# Editing a nanobody against a BsuPI domain-containing protein

The target was an intracellular proteinase inhibitor BsuPI domain-containing protein from Planctomycetota, possibly a single domain of it.

Target sequence: MSNEIHINYSSGSTVYTVIRNSCGQVWYLSGQVFEDWGTYGHDAMDYSLPLTDKAGSRYVGDFDADIPAGRYTIQAFLQAGANPADGDTLIEAREIIWRESGELTADKVLVNKAVQNKSTGAIDYYDDDGQTILLTITPSEDESSITRLPS

Starting nanobody: DVQLVESGGGLVQPGGSLRLSCAYSGSSSSVNRVDWYRQAPGKERELVAGIKMRGNGYADSTNYADSVKGRFTISRDSAKNTVYLQMNSLKPEDTAVYYCNAIFRDRGTAYNYWGQGTQVTVSS

Predicted complex (target, then binder):
Amino acid sequence: MSNEIHINYSSGSTVYTVIRNSCGQVWYLSGQVFEDWGTYGHDAMDYSLPLTDKAGSRYVGDFDADIPAGRYTIQAFLQAGANPADGDTLIEAREIIWRESGELTADKVLVNKAVQNKSTGAIDYYDDDGQTILLTITPSEDESSITRLPS
Amino acid sequence: DVQLVESGGGLVQPGGSLRLSCAYSGSSSSVNRVDWYRQAPGKERELVAGIKMRGNGYADSTNYADSVKGRFTISRDSAKNTVYLQMNSLKPEDTAVYYCNAIFRDRGTAYNYWGQGTQVTVSS
């Protein structure tokens, strides 16, 4: 899946993630909104996405497709008890640039396929599969400048 | 794979009571939380009440919007895949379509499900 995320950690544990926006709010899956941690008494159990232990120190899960495109922090926690809990240990945090079709990285823009439409000038930048568009930059022009508009 | 069906809505006089049901099917072992939302015409959907089902001997926990505290009670039947919203002392401002919502978490994926809604109308 193009929305797969992964975390490296010793196999045999229970690991889950939460998603933070740039304001530090957390994604509440049930409400499909970002909120302050603890709103209505919600806790780690309500914010968590459990990951699958694939052995070989690799845990995977899907980035929630309901999250709009944007910049986020993925926080991974070690679940100590039977349920995710606010006191669980943070084991990793990383930033992601989420495009509705997948994660955008600078190296993908530099090294993957790009196709420019000769009629419009728009450039599509592709994921590693050469099929999925992650970013489109459309030129627009006035008398003094050409603006490159990402979408 | 999962379906949520609301029922129990209807027309009731102010001060009356209704009990809404949210039946969910597909996989009951994965459901950890059911929320009730409502949406009145021209307004945004708002959280009404939620129940968290912790399992493993832990008691369920509940939360309520301030506007319904003391009047509404969320509960579930532990033997069934059903969550209830008991609505007492109903007011005209409780008139809305009521939706249940659940998250199923399964092996690295979360699935967000919404019911179709049930109308509650409080009027004389």

The site combined target residues Tyr28 to Gln32, a stretch from Tyr40 to Thr52 containing acidic Asp43 and Asp46, a strand bearing Asp62, and a loop at Ala82 and Asn83. Numbering runs sequentially along each chain, without an antibody scheme. All structures and outcomes are computed predictions and may differ from real binding.

## D35M, M53F and I103V

The binder's Asp35 (CDR1) hydrogen-bonded to target Tyr28 and Ser30, Met53 (CDR2) grazed target Met45, and Ile103 (CDR3) rested on target Leu29 and Ser30. Predicted binding was far weaker. No reliable pose emerged, possibly because methionine cannot replace the aspartate's hydrogen bonds.

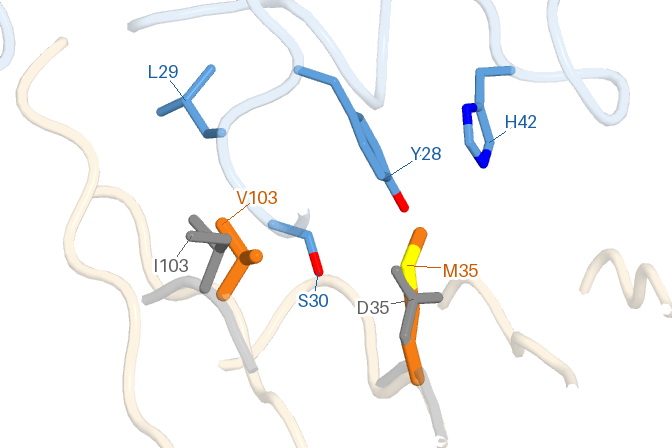
D35M and I103V overlaid on the earlier pose near Tyr28, Leu29 and Ser30, with old side chains gray, new ones orange and target residues blue. Here and below, any dashes link polar atoms that lie close in one sampled model; the discussion ignores those that don't recur across predictions.

## D35F, Y58F and R105Y

Alongside Asp35, this mutant changed Tyr58 (CDR2), which had no steady contact, and Arg105 (CDR3), which hydrogen-bonded to the target backbone at Met45, Asp46 and Ser48. It scored far below the starting design. It could not be placed confidently, perhaps because aromatic rings displaced polar contacts.

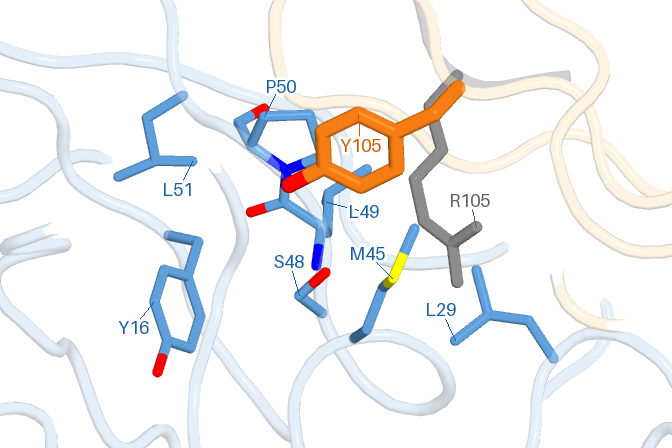
R105Y overlaid on the earlier pose near target Met45, Ser48 and Pro50.

## R33N and T109R

Arg33 (CDR1) bonded to target Tyr28 and formed a salt bridge with Asp46, while Thr109 (CDR3) hydrogen-bonded to target Asp62. Predicted affinity was higher, making this the best design so far. Asn33 hydrogen-bonded to Asp46, and Arg109 formed a salt bridge with Asp62 that may have offset the one lost.

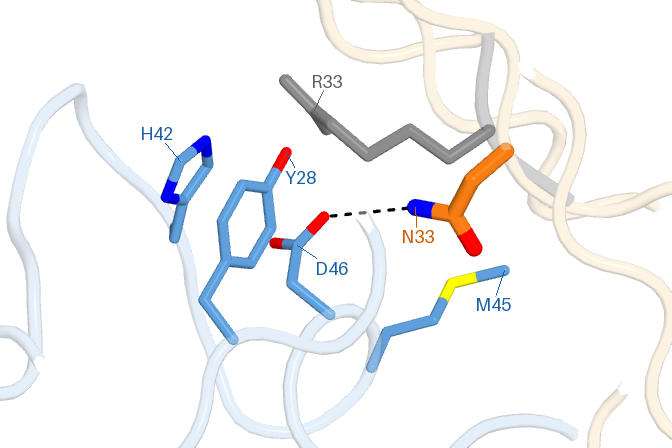
R33N beside target Tyr28 and Asp46.

## G55P, I103L and R105I

Gly55 (CDR2) had no steady contact, Ile103 lay against target Leu29 and Ser30, and Arg105 reached the target's backbone and Pro50. The result was a predicted gain, and all three edits were carried forward. Pro55 brushed target Met45 and Asn83, Leu103 kept its predecessor's partners, and Ile105 lay on Pro50. Nonpolar packing may have compensated for the arginine's hydrogen bonds, and proline may have stiffened CDR2.

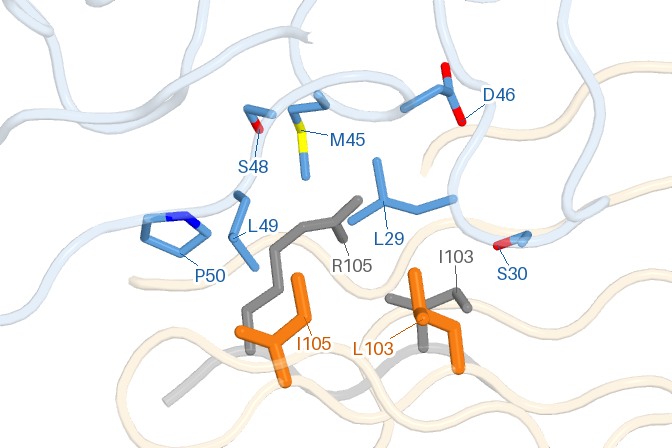
R105I and I103L near target Leu29, Ser30 and Pro50.

## P55M, N56I and G108L

Pro55 and Asn56 (CDR2) lightly touched the target's Ala82–Asn83 loop, while Gly108 (CDR3) made a backbone hydrogen bond with target Asp62. The mutant was a much poorer predicted binder. Met55 reached Ala82, but Ile56 held no contact and Leu108 lost the backbone bond, suggesting a poor fit against the strand.

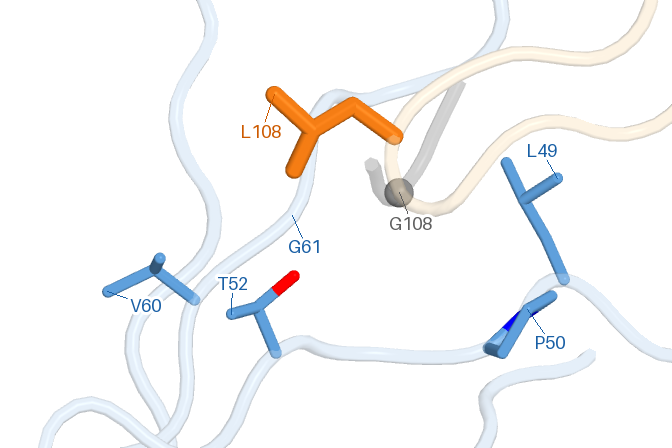
G108L near target Thr52, Val60 and Gly61.

## N33S, R54I and I105P

Asn33 now hydrogen-bonded to target Ser30, Arg54 (CDR2) lay against target Met45, and Ile105 covered target Pro50. Predicted affinity was far lower. With no dependable pose the cause was unclear, though proline could have distorted CDR3.

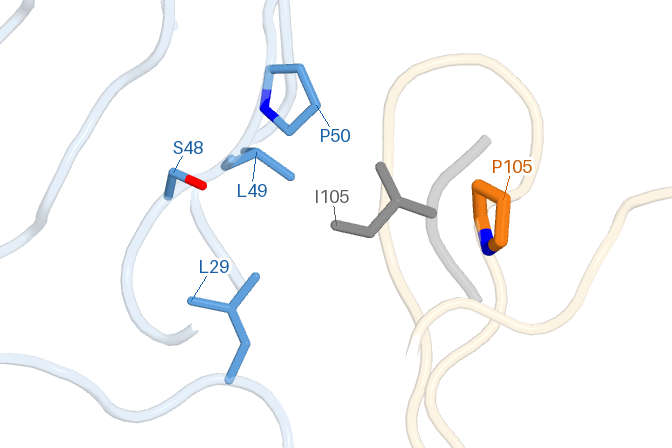
I105P overlaid on the earlier pose near target Leu49 and Pro50.

## D35E, R107K and N112D

Asp35 bonded to target Tyr28. In CDR3, Arg107 grazed target Thr52, and Asn112 bonded to the target's Leu29–Ser30 backbone. The edits brought a predicted loss. In a different pose, Lys107 bonded to target Gly31 and Gln32, while Glu35 and Asp112 lacked steady partners. Glutamate may be too long, and aspartate lacks asparagine's side-chain hydrogen-bond donor.

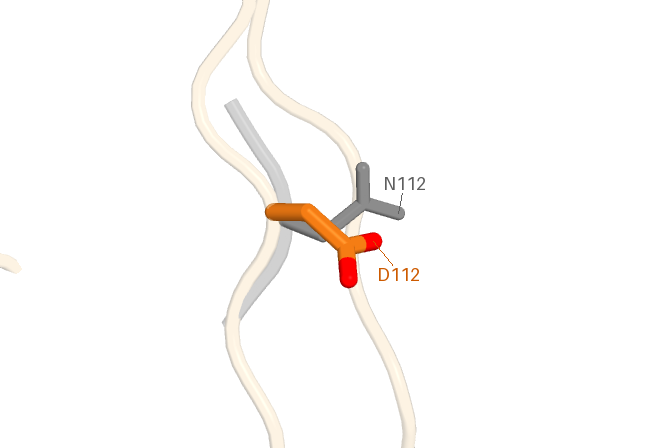
N112D, with the old binder overlaid on the new pose and no target residue close enough to draw.

## Y58G, I105L and A110F

Tyr58 rested on target Ala82 and Ile105 on target Pro50, while Ala110 (CDR3) skimmed target Leu29, Leu49 and Asp64. This mutant scored below the best design so far. Phe110 settled against target Leu29, Leu49 and Pro50, but positions 58 and 105 disengaged and CDR3 lost its hold on target Asp62. The new ring apparently did not repay those losses.

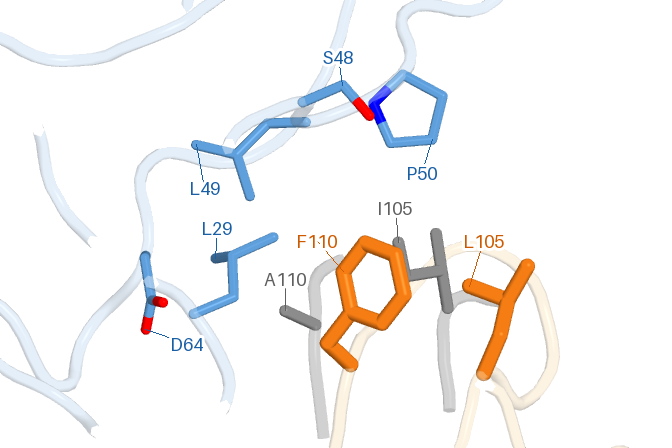
A110F and I105L near target Leu29, Leu49 and Pro50.

## G108L and R109S

The binder's Gly108 and Arg109 both contacted target Asp62. Predicted binding was much weaker. Neither replacement kept a steady contact, suggesting that this end of CDR3 helped anchor the nanobody.

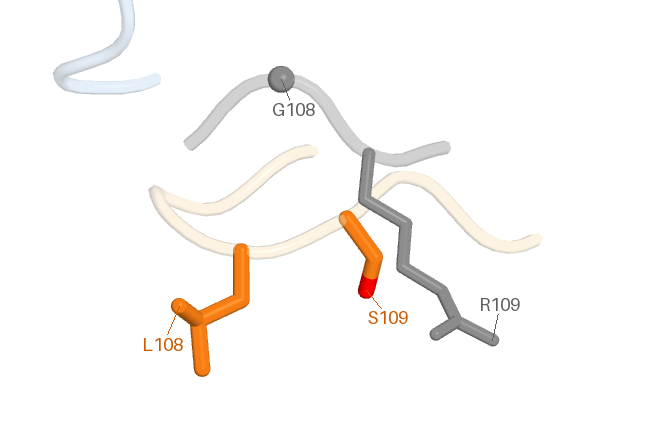
G108L and R109S, with the old binder overlaid on the new pose and no target residue close enough to draw.

## N101D and L103I

Asn101 (CDR3) brushed target Ser30 and Gln32, and Leu103 lay on target Leu29 and Ser30. A large predicted loss followed. The pose changed and both positions disengaged. Since earlier designs had accommodated Ile103, the added negative charge was the likelier cause.

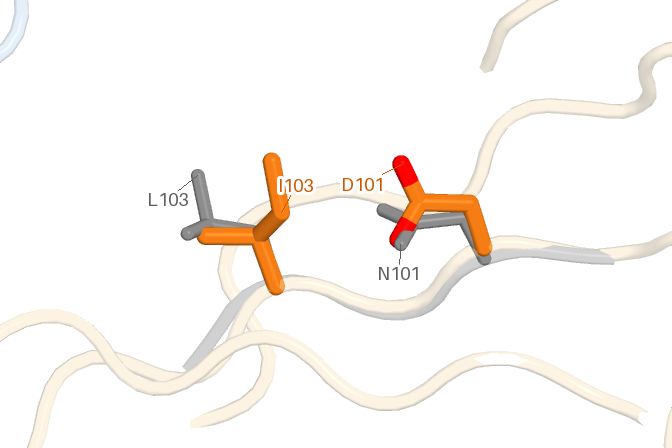
L103I and N101D, with the old binder overlaid on the new pose and no target residue close enough to draw.

## N33R, R54Y and G108N

Asn33 bonded to target Ser30, Arg54 leaned on target Met45, and Gly108 bonded to the backbone of target Asp62. The mutant was a better predicted binder and became the best design so far. Arg33 regained target Tyr28 and Asp46, and Tyr54 spanned target Met45 and Asn83. Asn108 hydrogen-bonded to target Thr52 and the Pro50 backbone, as leucine could not. Any of these might have contributed.

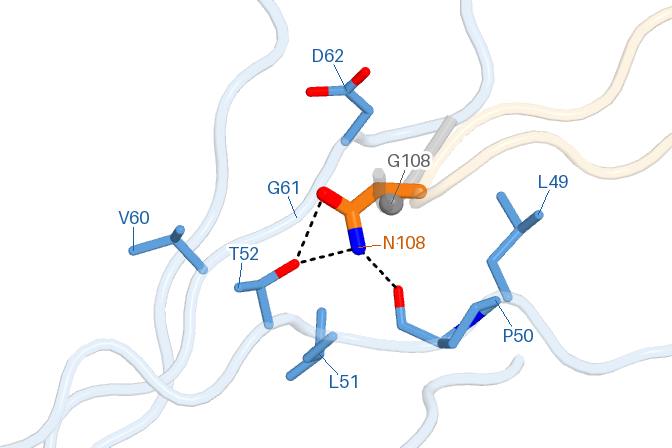
G108N beside target Pro50, Thr52 and Gly61.

## R33L, Y58H and R109K

Arg33 held target Tyr28 and Asp46. Tyr58 lightly touched target Ala82 and Asn83, as Arg109 did target Leu49 and Asp62. Predicted affinity was much lower. His58 and Lys109 remained marginal, while Leu33 lay against target Tyr28 and Ser30 without polar bonds, a plausible source of the loss.

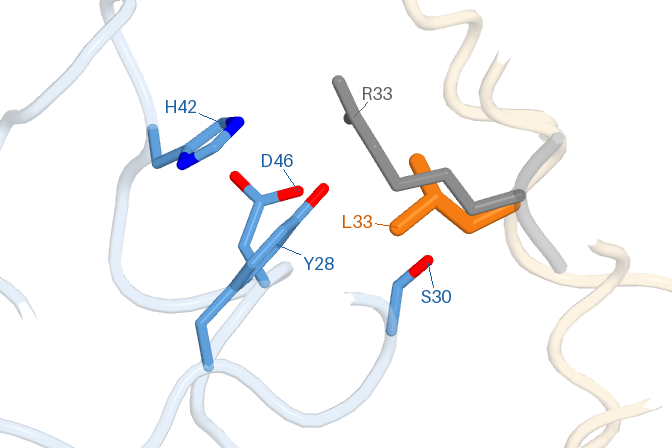
R33L near target Tyr28, Ser30 and Asp46.

## D35N and N56W

Asp35 hydrogen-bonded to target Tyr28 and Ser30, and Asn56 to target Asn83. This pair scored far below the best design so far. The nanobody adopted another pose, with Trp56 on target Leu29, Leu49 and Pro50 and Asn35 unengaged. The large ring may have competed for the patch that CDR3 had occupied.

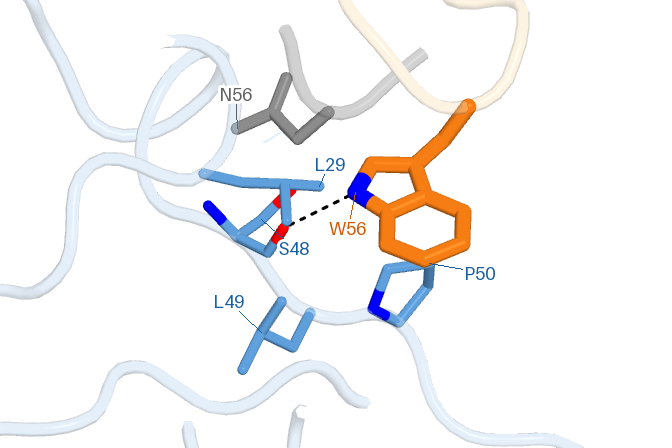
N56W near target Leu29, Leu49 and Pro50, with the old binder overlaid on the new pose.

## Y58A and N108D

Tyr58 skimmed target Ala82 and Asn83, while Asn108 bonded to target Pro50 and Thr52. The predicted loss was large. Ala58 had no steady contact. Asp108 kept the Thr52 bond but lost the Pro50 bond and sat near target Asp62, where like charges probably repelled.

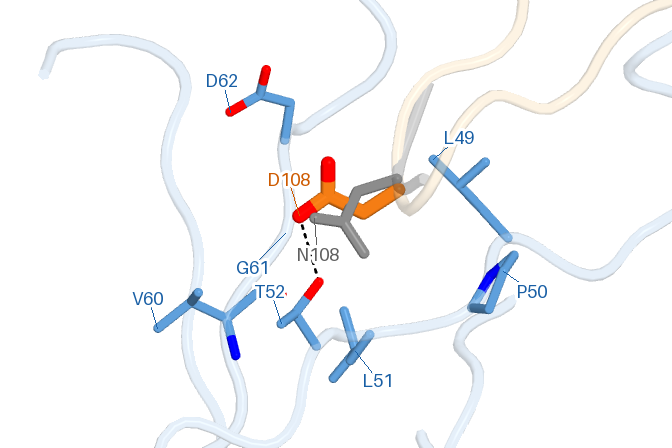
N108D near target Pro50, Thr52 and Asp62.

## R109Y and A110M

Arg109 and Ala110 made only glancing contacts, including target Asp62 and Asp64 respectively. The mutant was a far poorer predicted binder. It had no trustworthy pose, and the slight original contacts did not explain why.

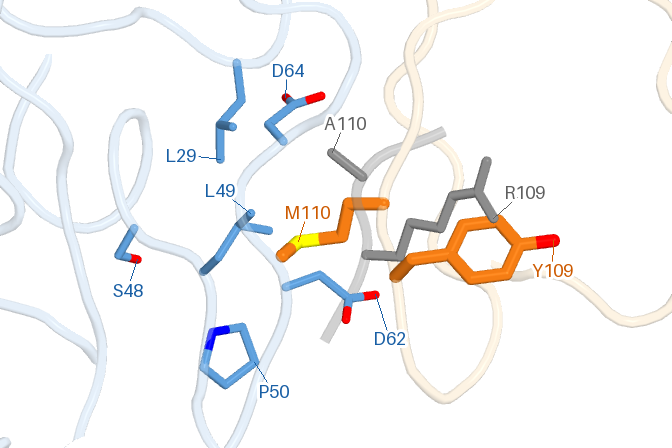
A110M and R109Y overlaid on the earlier pose near target Leu49, Asp62 and Asp64.

## R33W, Y54S and Y58A

Arg33 paired with target Asp46, Tyr54 covered target Met45 and Asn83, and Tyr58 grazed target Ala82 and Asn83. Predicted binding was far weaker. The placement was uncertain, perhaps because a salt bridge and aromatic packing were removed together.

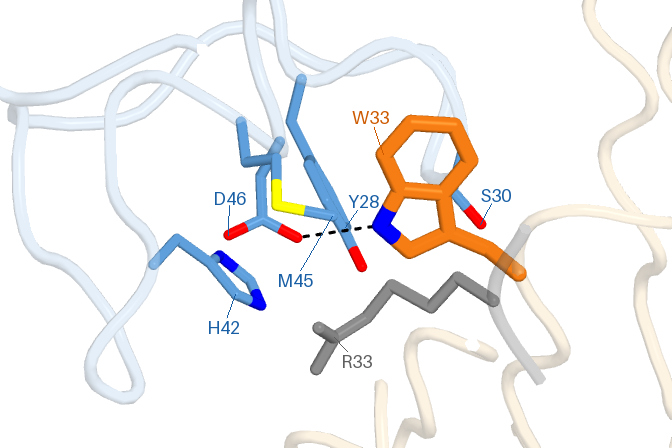
R33W near target Tyr28 and Asp46.

## R33L, L103F and N112D

The binder's Arg33, Leu103 and Asn112 all contacted the target's Tyr28–Gln32 segment. Predicted affinity was lower. In a changed pose, Phe103 met target Tyr40 while Leu33 and Asp112 disengaged, suggesting that the polar bonds had helped orient the nanobody.

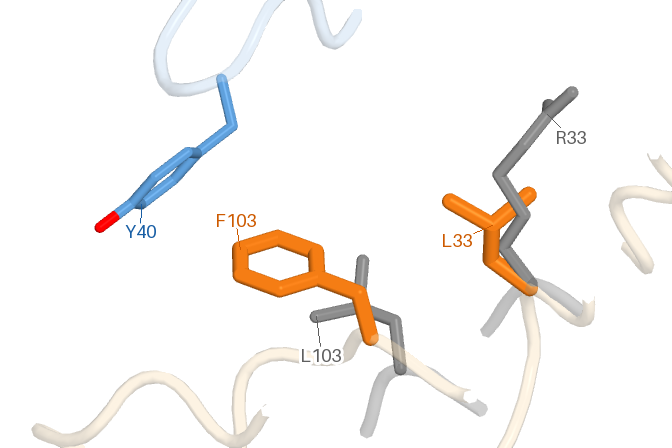
R33L and L103F with target Tyr40, the old binder overlaid on the new pose.

## Y58R and I105L

Tyr58 brushed target Ala82 and Asn83, and Ile105 rested on target Leu49 and Pro50. These edits gave a large predicted loss. Arg58 found no steady partner, Leu105 touched the target only lightly, and Asn108 lost its hydrogen bonds. Isoleucine's branching near the backbone may seat CDR3 better, although both I105L mutants also changed Tyr58.

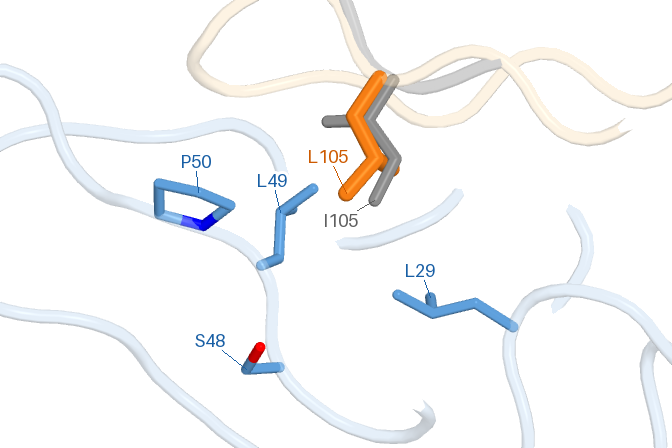
I105L near target Leu49 and Pro50.

## The final design

The best design overall came from the N33R, R54Y and G108N mutant. It scored far above the start, with a confidently modelled interface, and differed from it by R54Y, G55P, I103L, R105I, G108N and T109R.

Final nanobody: DVQLVESGGGLVQPGGSLRLSCAYSGSSSSVNRVDWYRQAPGKERELVAGIKMYPNGYADSTNYADSVKGRFTISRDSAKNTVYLQMNSLKPEDTAVYYCNALFIDRNRAYNYWGQGTQVTVSS

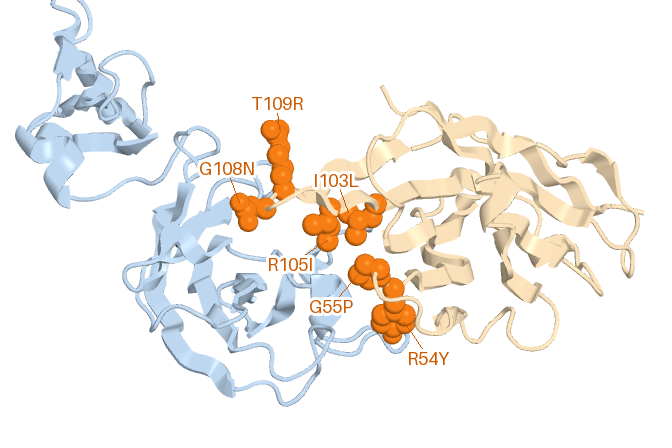
The final complex, with the target pale blue, the binder pale orange and side chains differing from the start as orange spheres.

## What the predictions favor

No edit was tested alone, so these preferences are inferences. The predictions favored polar anchors: the binder's Asp35 against target Tyr28 and Ser30, Asn101 against Ser30, and Asn112 and Trp114 around target Gln32. Positive charge from the binder's Arg33 and Lys52 suited target Asp46, with Lys52 also reaching Asp43, although Asn33 was workable too.

Medium-sized nonpolar residues, the binder's Leu103 and Ile105, suited target Leu29, Leu49 and Pro50. Tyr54 supplied an aromatic face for target Met45, Asn56 bonded to target Asn83, and neutral Asn108 served target Pro50 and Thr52. On the framework, Leu47 and Asn63 held target Tyr40.

The predictions argued against replacing Asp35, even with glutamate or asparagine, and against aspartate at binder positions 101, 108 or 112. Leucine at 33, 105 or 108 and larger nonpolar groups at 56 or 110 appeared only in poorer predicted binders. So did every replacement of Tyr58, despite its light contact with the target.